A minibinder for a GGDEF domain-containing protein

The target is a GGDEF domain-containing protein from a Nitrosopumilaceae archaeon.

Target sequence: MILFKLNFHKNYSDAGIDDKLISEFLTFSVSAFPPSSNFFRVNDNSIAIILAEKLLRDVLPTVKGICDQVGVKKVWLDGMVEDFNINCGLVQFPEMGDKSGELLEKVTKAMSKAVETGPNTSALYESLQL

Starting binder: SDLYEELEELSRYFSNNKVITGDDKESLMKMVKILMRIIKEVKDDDDDDDDDEKIESLKYMLLIGLLKLDFIKQSNGEDDEEFEKLKSSAESL

This is the structural model for those sequences.
Amino acid sequence: MILFKLNFHKNYSDAGIDDKLISEFLTFSVSAFPPSSNFFRVNDNSIAIILAEKLLRDVLPTVKGICDQVGVKKVWLDGMVEDFNINCGLVQFPEMGDKSGELLEKVTKAMSKAVETGPNTSALYESLQL
Amino acid sequence: SDLYEELEELSRYFSNNKVITGDDKESLMKMVKILMRIIKEVKDDDDDDDDDEKIESLKYMLLIGLLKLDFIKQSNGEDDEEFEKLKSSAESL
Repeated sequence: MILFKLNFHKNYSDAGIDDKLISEFLTFSVSAFPPSSNFFRVNDNSIAIILAEKLLRDVLPTVKGICDQVGVKKVWLDGMVEDFNINCGLVQFPEMGDKSGELLEKVTKAMSKAVETGPNTSALYESLQL
Repeated sequence: SDLYEELEELSRYFSNNKVITGDDKESLMKMVKILMRIIKEVKDDDDDDDDDEKIESLKYMLLIGLLKLDFIKQSNGEDDEEFEKLKSSAESL
């Protein structure tokens, strides 16, 4: 399970720009993941991805690629948005949890670790979160 | 009725529709209910040594269905008493 957070100015939410940015990010990212992947918008500024029967270790290069491309792409929505960034948390199920609430907590913790590292970063939830 | 056939149809739908919205809630609720019925039927059949592997596979699919419903709930911001009852029942299996 993957959780992307799109970090943008709060004024964009007031103007409805967040809806458009999420939609453009989905268009940008949907083809990068397996056909069986399902995408969900969460909390207005986040996208969740569920990949059945995939090792997240094998998906890490794709996630890092998206984060790097966001860091290089300076212009979104034909110039209405500049310099937004993303952070990403990943959690492997069922290994890291067999209940949806537990997995949501863990993926959020991994995403928060990526935020602490800096813009356009990702973190896999690991038992070694010391 | 053939619960496995219904499950296969729903699984194919979600494989063909990558972006999941609140409009898919009813279909996901149905999928979770079907998975719970199949798990209960398999548990009631004590004659097969492979039942544990089948139950674990079905529980994996059930977890995925519950995750998808939890994300729809967060997207809508609504309390859903029917879903919370279903989730509690599913997690007790």

All structures and outcomes here are computed predictions, and none has been confirmed by experiment.

Together, K18E and L67M are predicted to weaken binding. In the starting binder, loop residue K18 lies against target V30 and P35, with backbone hydrogen bonds to N38 and F39, while L67 in helix 3 nestles among target M1, F93, S100 and L103. The variant cannot be placed reliably on the target, so neither replacement can be singled out. The starting design remains the current lead.

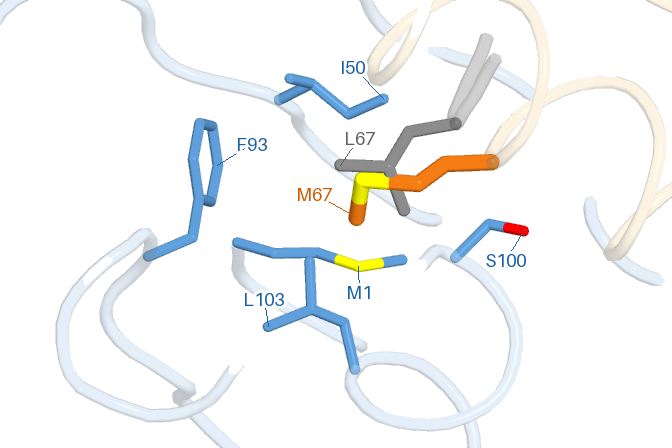
L67M with target M1, I50, F93, S100 and L103, showing the old side chain in gray, the new in orange and the target in blue. These views use one predicted model apiece and draw its polar contacts as dashes; a bond that most other predictions lack is treated as absent in the text.

Carrying D70E, the binder is predicted to bind far better than the current lead. The helix 3 aspartate hydrogen-bonds to target S100 and touches L104. Glutamate keeps the S100 bond and adds one to the backbone of G101, probably because its extra methylene lets the carboxylate reach the start of that target helix. The pose also shifts, pairing the backbone of binder K18 and I20 with target R41. D70E is carried forward.

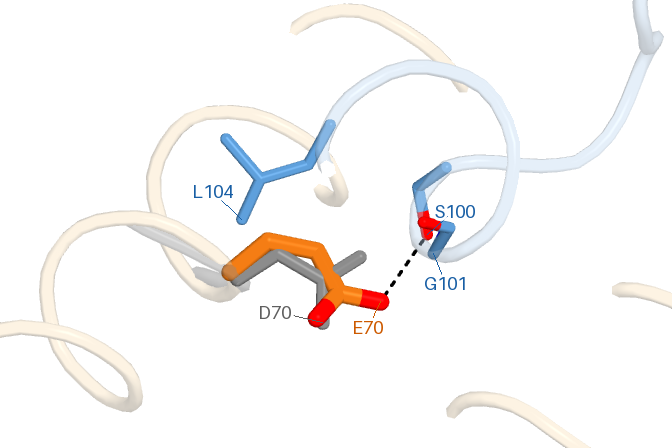
D70E with target S100, G101 and L104, the old binder overlaid on the new pose.

G22P, placed in the current lead, leaves predicted binding about where it was. Neither glycine nor proline makes lasting contact with the target from this helix 2 position, and the replacement is not kept.

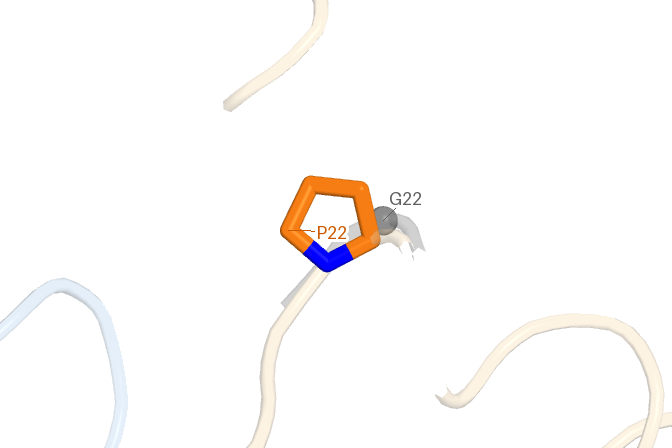
G22P, with no target residue close enough to draw.

Predicted binding with L63G worsens sharply. The helix 3 leucine rests against target F93, S100 and L103, whereas glycine only grazes F93, and the binder shifts. Removing the side chain likely leaves a hydrophobic patch uncovered, and glycine may also destabilize the helix. L63 stays.

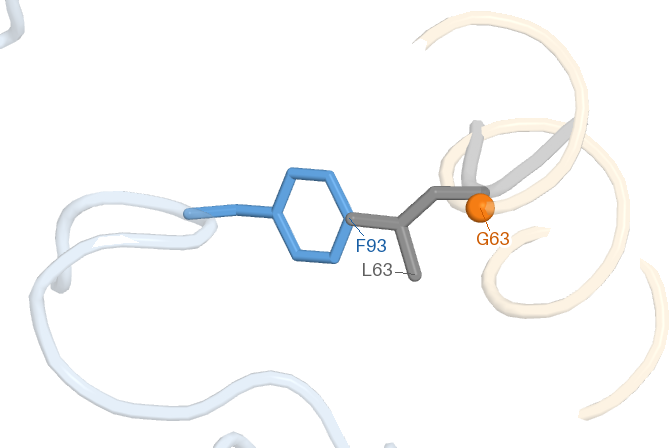
L63G with target F93, the old binder overlaid on the new pose.

With E70L, the binder's modelled hold on the target loosens. Leucine touches target S100 and L104 but cannot make glutamate's hydrogen bonds to S100 and G101, and the loop loses its pairing with target R41 as the pose moves. The position seems to need a hydrogen-bond acceptor as well as reach, so E70 stays.

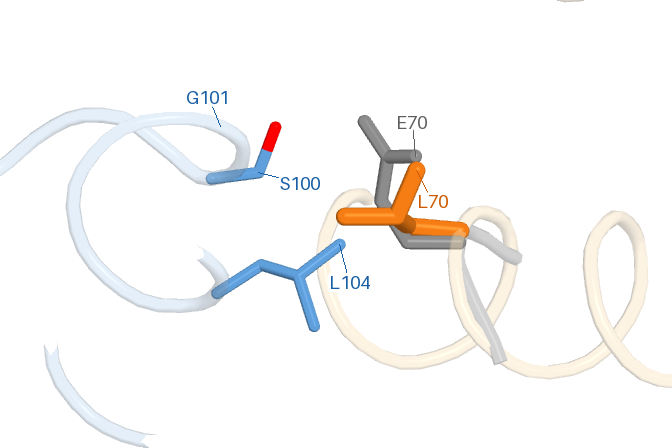
E70L with target S100, G101 and L104, the old binder overlaid on the new pose.

Carrying E91R, the binder is expected to attach less firmly. The helix 4 glutamate lies against target K99, and arginine puts a positive charge beside that lysine. Repulsion is the likely cost, though the pose shifts here too. The current lead keeps E91.

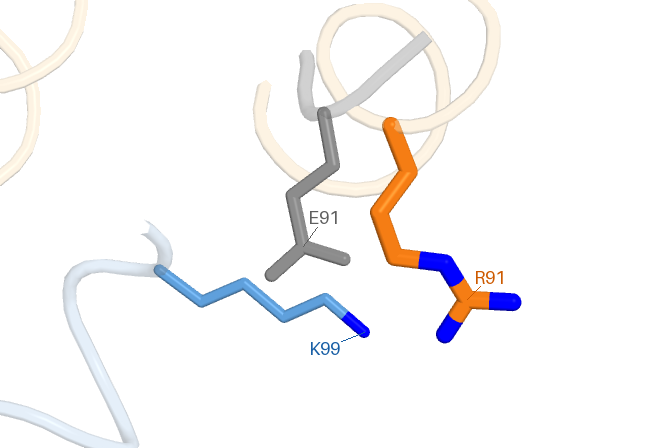
E91R with target K99.

F71M greatly improves predicted binding. In helix 3 of the current lead, phenylalanine contacts target M1, L3, F40, V42 and L104. Methionine keeps M1, F40 and V42, gives up the leucines and reaches A48, so a flexible chain may fit this hydrophobic face of the sheet better than a rigid ring. The binder's loop also moves from target R41 back toward N38 and F39, which suggests that the R41 pairing is dispensable. F71M joins the current lead.

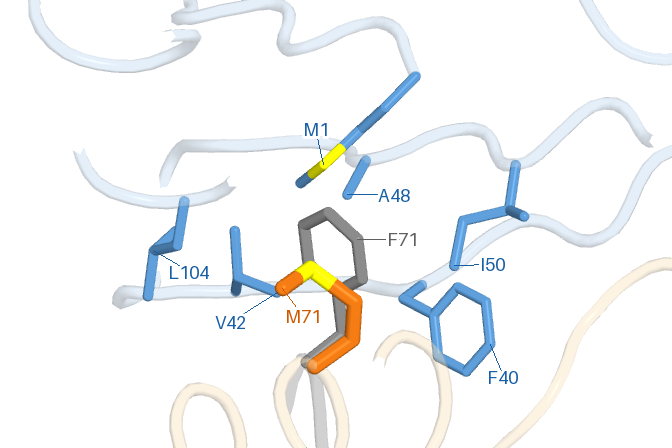
F71M with target M1, F40, V42, A48, I50 and L104, the old binder overlaid on the new pose.

Carrying K68M, the binder is predicted to bind far worse than the current lead. This helix 3 lysine lays its aliphatic stem along target F40 and I50 and hydrogen-bonds to N38. Methionine retains only the F40 contact, and the pose shifts. It can imitate the stem but lacks the amino group, which probably anchors the helix. K68 is retained.

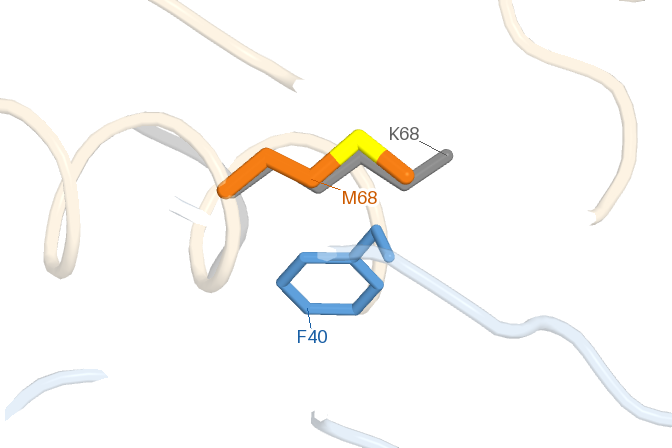
K68M with target F40, the old binder overlaid on the new pose.

N16S, introduced into the current lead, makes no real difference to computed binding. Neither side chain engages the target consistently from this position in helix 1, and N16 stays.

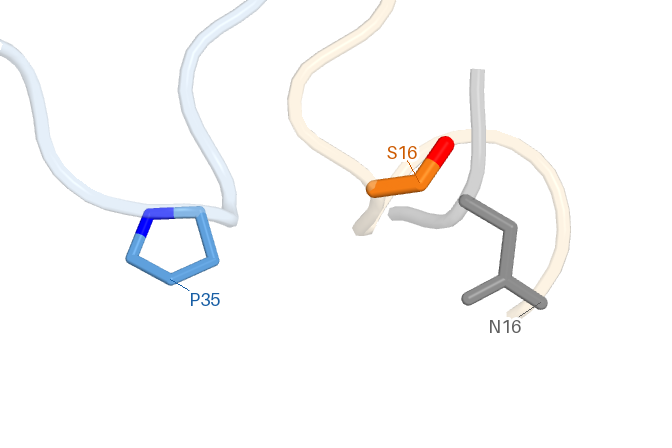
N16S with target P35.

Predicted binding with I20R and K68M together worsens greatly. In the binder's loop, arginine preserves isoleucine's contacts with target N38 and F40 and its backbone bond to F39, and adds a hydrogen bond to N38. M68 now keeps the lysine's packing against target N38, F40 and I50, yet still lacks its hydrogen bond. K68M alone could account for the loss, so arginine's own effect is unclear. Both are dropped.

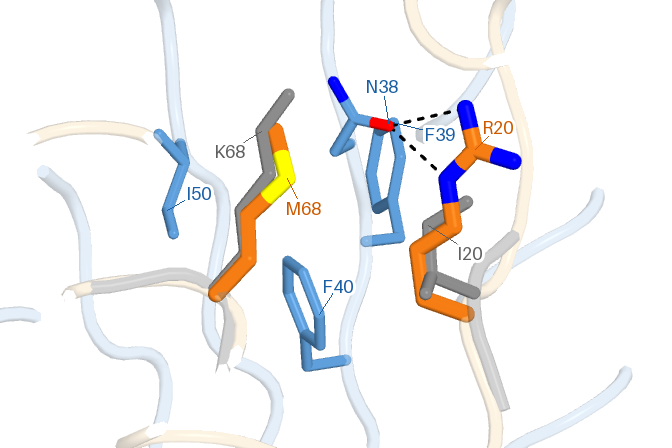
I20R and K68M with target N38, F39, F40 and I50.

With G22P, now on the lead containing M71, the modelled hold on the target is essentially unchanged. The position still has no persistent contact with the target, and glycine remains.

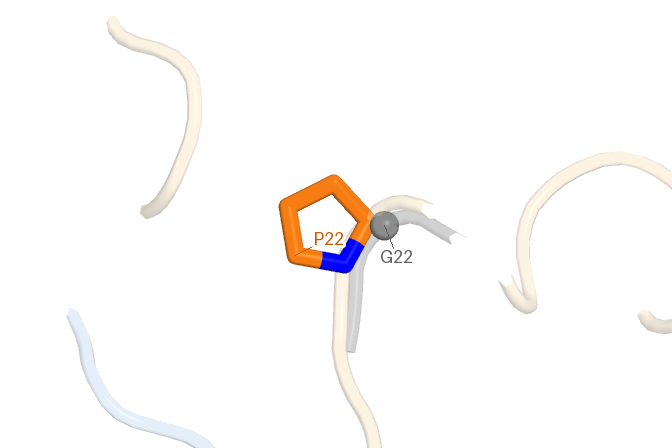
G22P, with no target residue near enough to be shown.

Carrying V19I, the binder is expected to attach about as firmly as before. The loop valine just brushes target F39, and isoleucine brushes L26 as well. Such glancing contact apparently adds little, and V19 stays.

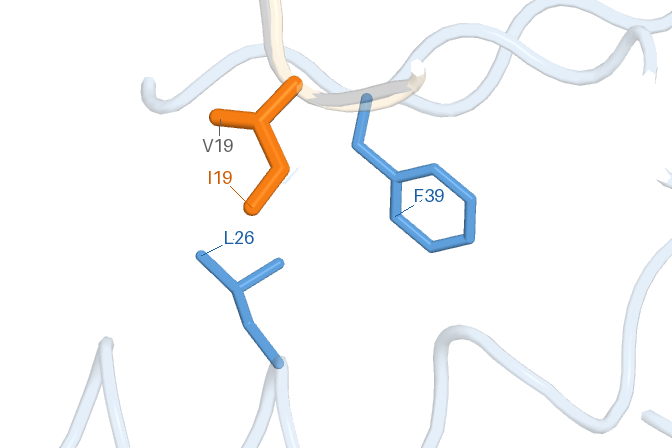
V19I with target L26 and F39.

D51I combined with K68M greatly weakens predicted binding. Position 51 in helix 3 has no lasting target contact with either side chain. M68 again touches only target F40, with the N38 hydrogen bond gone and the pose displaced. This mirrors K68M alone and points to the missing lysine as the cause. Neither replacement is kept.

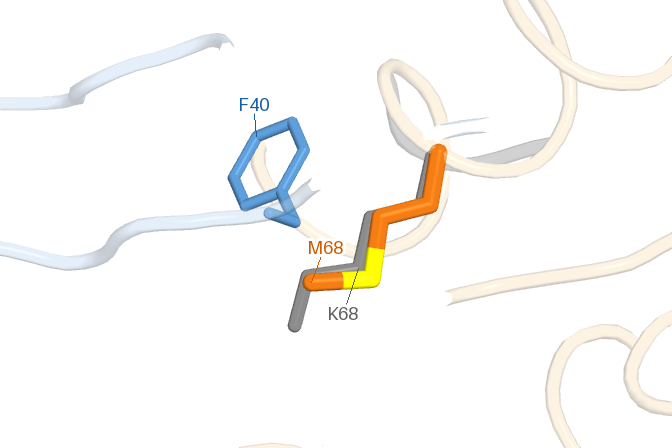
K68M with target F40, the old binder overlaid on the new pose.

Carrying K87R, the binder is predicted to bind much like the current lead. From helix 4, lysine skims target S100 and G101, and arginine skims only S100. Keeping the charge at so peripheral a position seems to disturb little, and K87 remains.

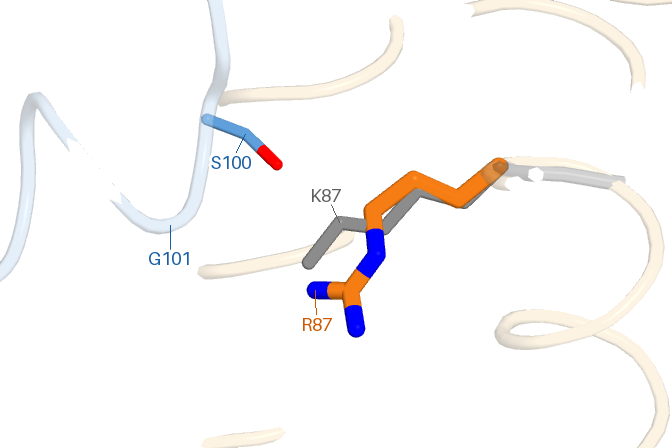
K87R with target S100 and G101.

L63Y, placed in the current lead, shifts predicted binding strongly for the worse. Leucine here fits among target F93, P94, D98, K99 and L103. Tyrosine keeps only D98, and binder E91 loses touch with target K99. The ring is probably too bulky to settle where leucine does, so the lead is unchanged.

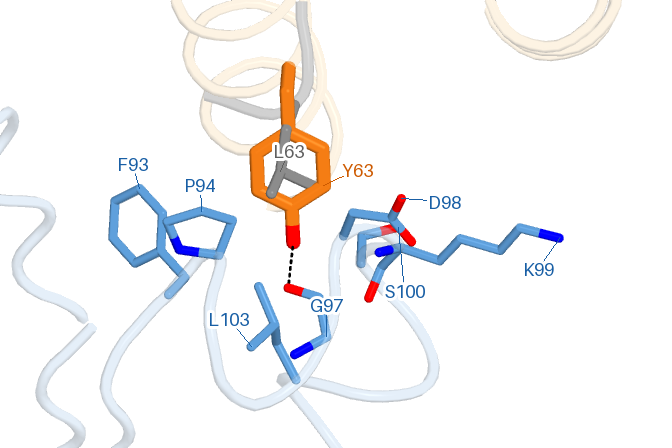
L63Y with target F93, P94, G97, D98, K99, S100 and L103.

Predicted binding with I20V and D79P improves. Valine keeps isoleucine's contacts with target N38 and F40 and the backbone bond to F39, while position 79, in a later binder loop, stays clear of the target. The contacts do not explain the gain. A smaller side chain or a stiffer loop could help, but neither replacement is tested alone. Both enter the current lead.

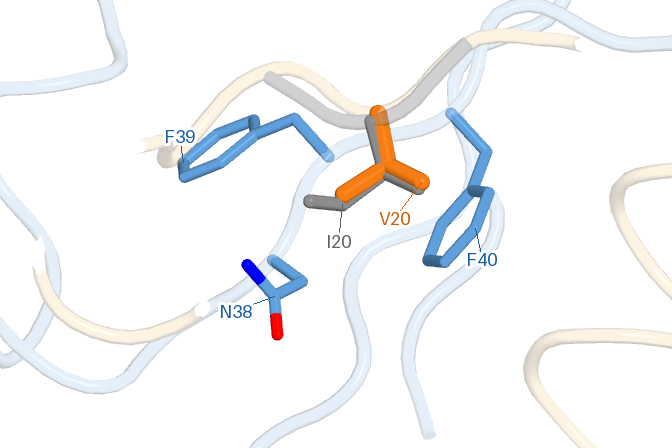
I20V with target N38, F39 and F40.

With V20Y, the modelled hold on the target loosens. Tyrosine preserves valine's contacts and even adds a hydrogen bond to target N38, but binder F14 and N17 lose their backbone bonds to that residue, with N17 turning to target P35, S36 and S37. Accommodating the ring may distort the loop at a cost the new bonds do not repay. V20 stays.

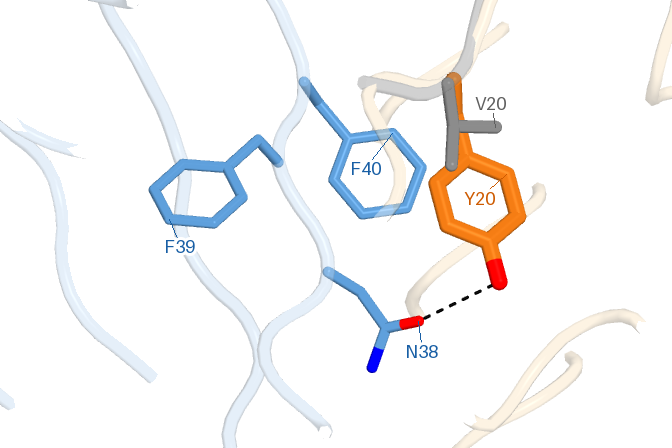
V20Y with target N38, F39 and F40.

Carrying L63D, the binder is expected to attach less firmly. Of leucine's neighbors on the target, aspartate still packs only against F93, and it brings a negative charge close to D98. Binder L67 also loses target F93, and E70 its hydrogen bond to target S100. Lost hydrophobic contact and repulsion plausibly both contribute, and L63 is kept.

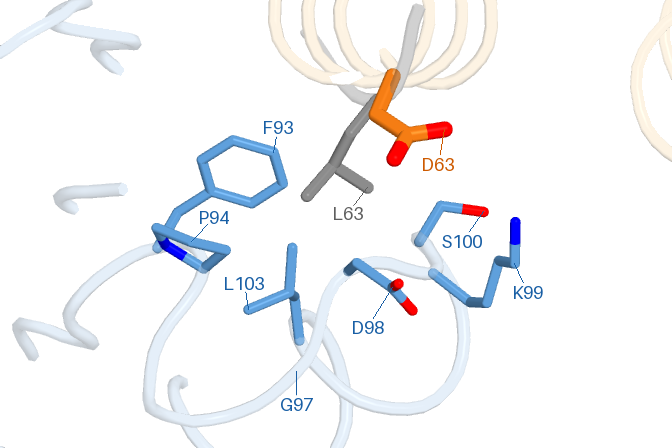
L63D with target F93, P94, G97, D98, K99, S100 and L103.

The best design overall carries I20V, D70E, F71M and D79P. It is predicted to bind far better than the starting binder, with a confidently modelled interface.

Final binder: SDLYEELEELSRYFSNNKVVTGDDKESLMKMVKILMRIIKEVKDDDDDDDDDEKIESLKYMLLIGLLKLEMIKQSNGEPDEEFEKLKSSAESL

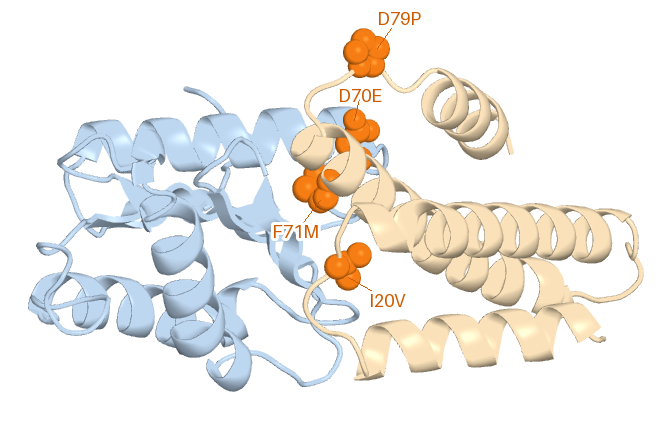
The whole final complex, with the target in pale blue, the binder in pale orange and side chains that differ from the start as orange spheres.

The predictions favor a binder that lays helix 3 across the target's hydrophobic surface and secures it with well-placed polar groups. Binder position 63 does best with leucine against target F93 and L103, and position 71 with methionine against target M1, F40, V42 and A48. Binder Y60, I64, L67 and I72 fill out that face, though none is varied alone. Position 68 favors lysine, whose stem and tip both engage the target, and position 70 favors glutamate, long enough to hydrogen-bond comfortably at target S100. Glutamate at 91 suits target K99. The binder loop around positions 17 to 20 binds target N38 and F39 largely through its backbone, and a compact aliphatic residue at 20 fits well.

The predictions argue against glycine, tyrosine or aspartate at binder position 63, methionine at 68, leucine at 70, tyrosine at 20, a positive charge at 91, and K18E combined with L67M. The replacements tried at 16, 19, 22 and 87, which touch the target lightly or not at all, make little predicted difference.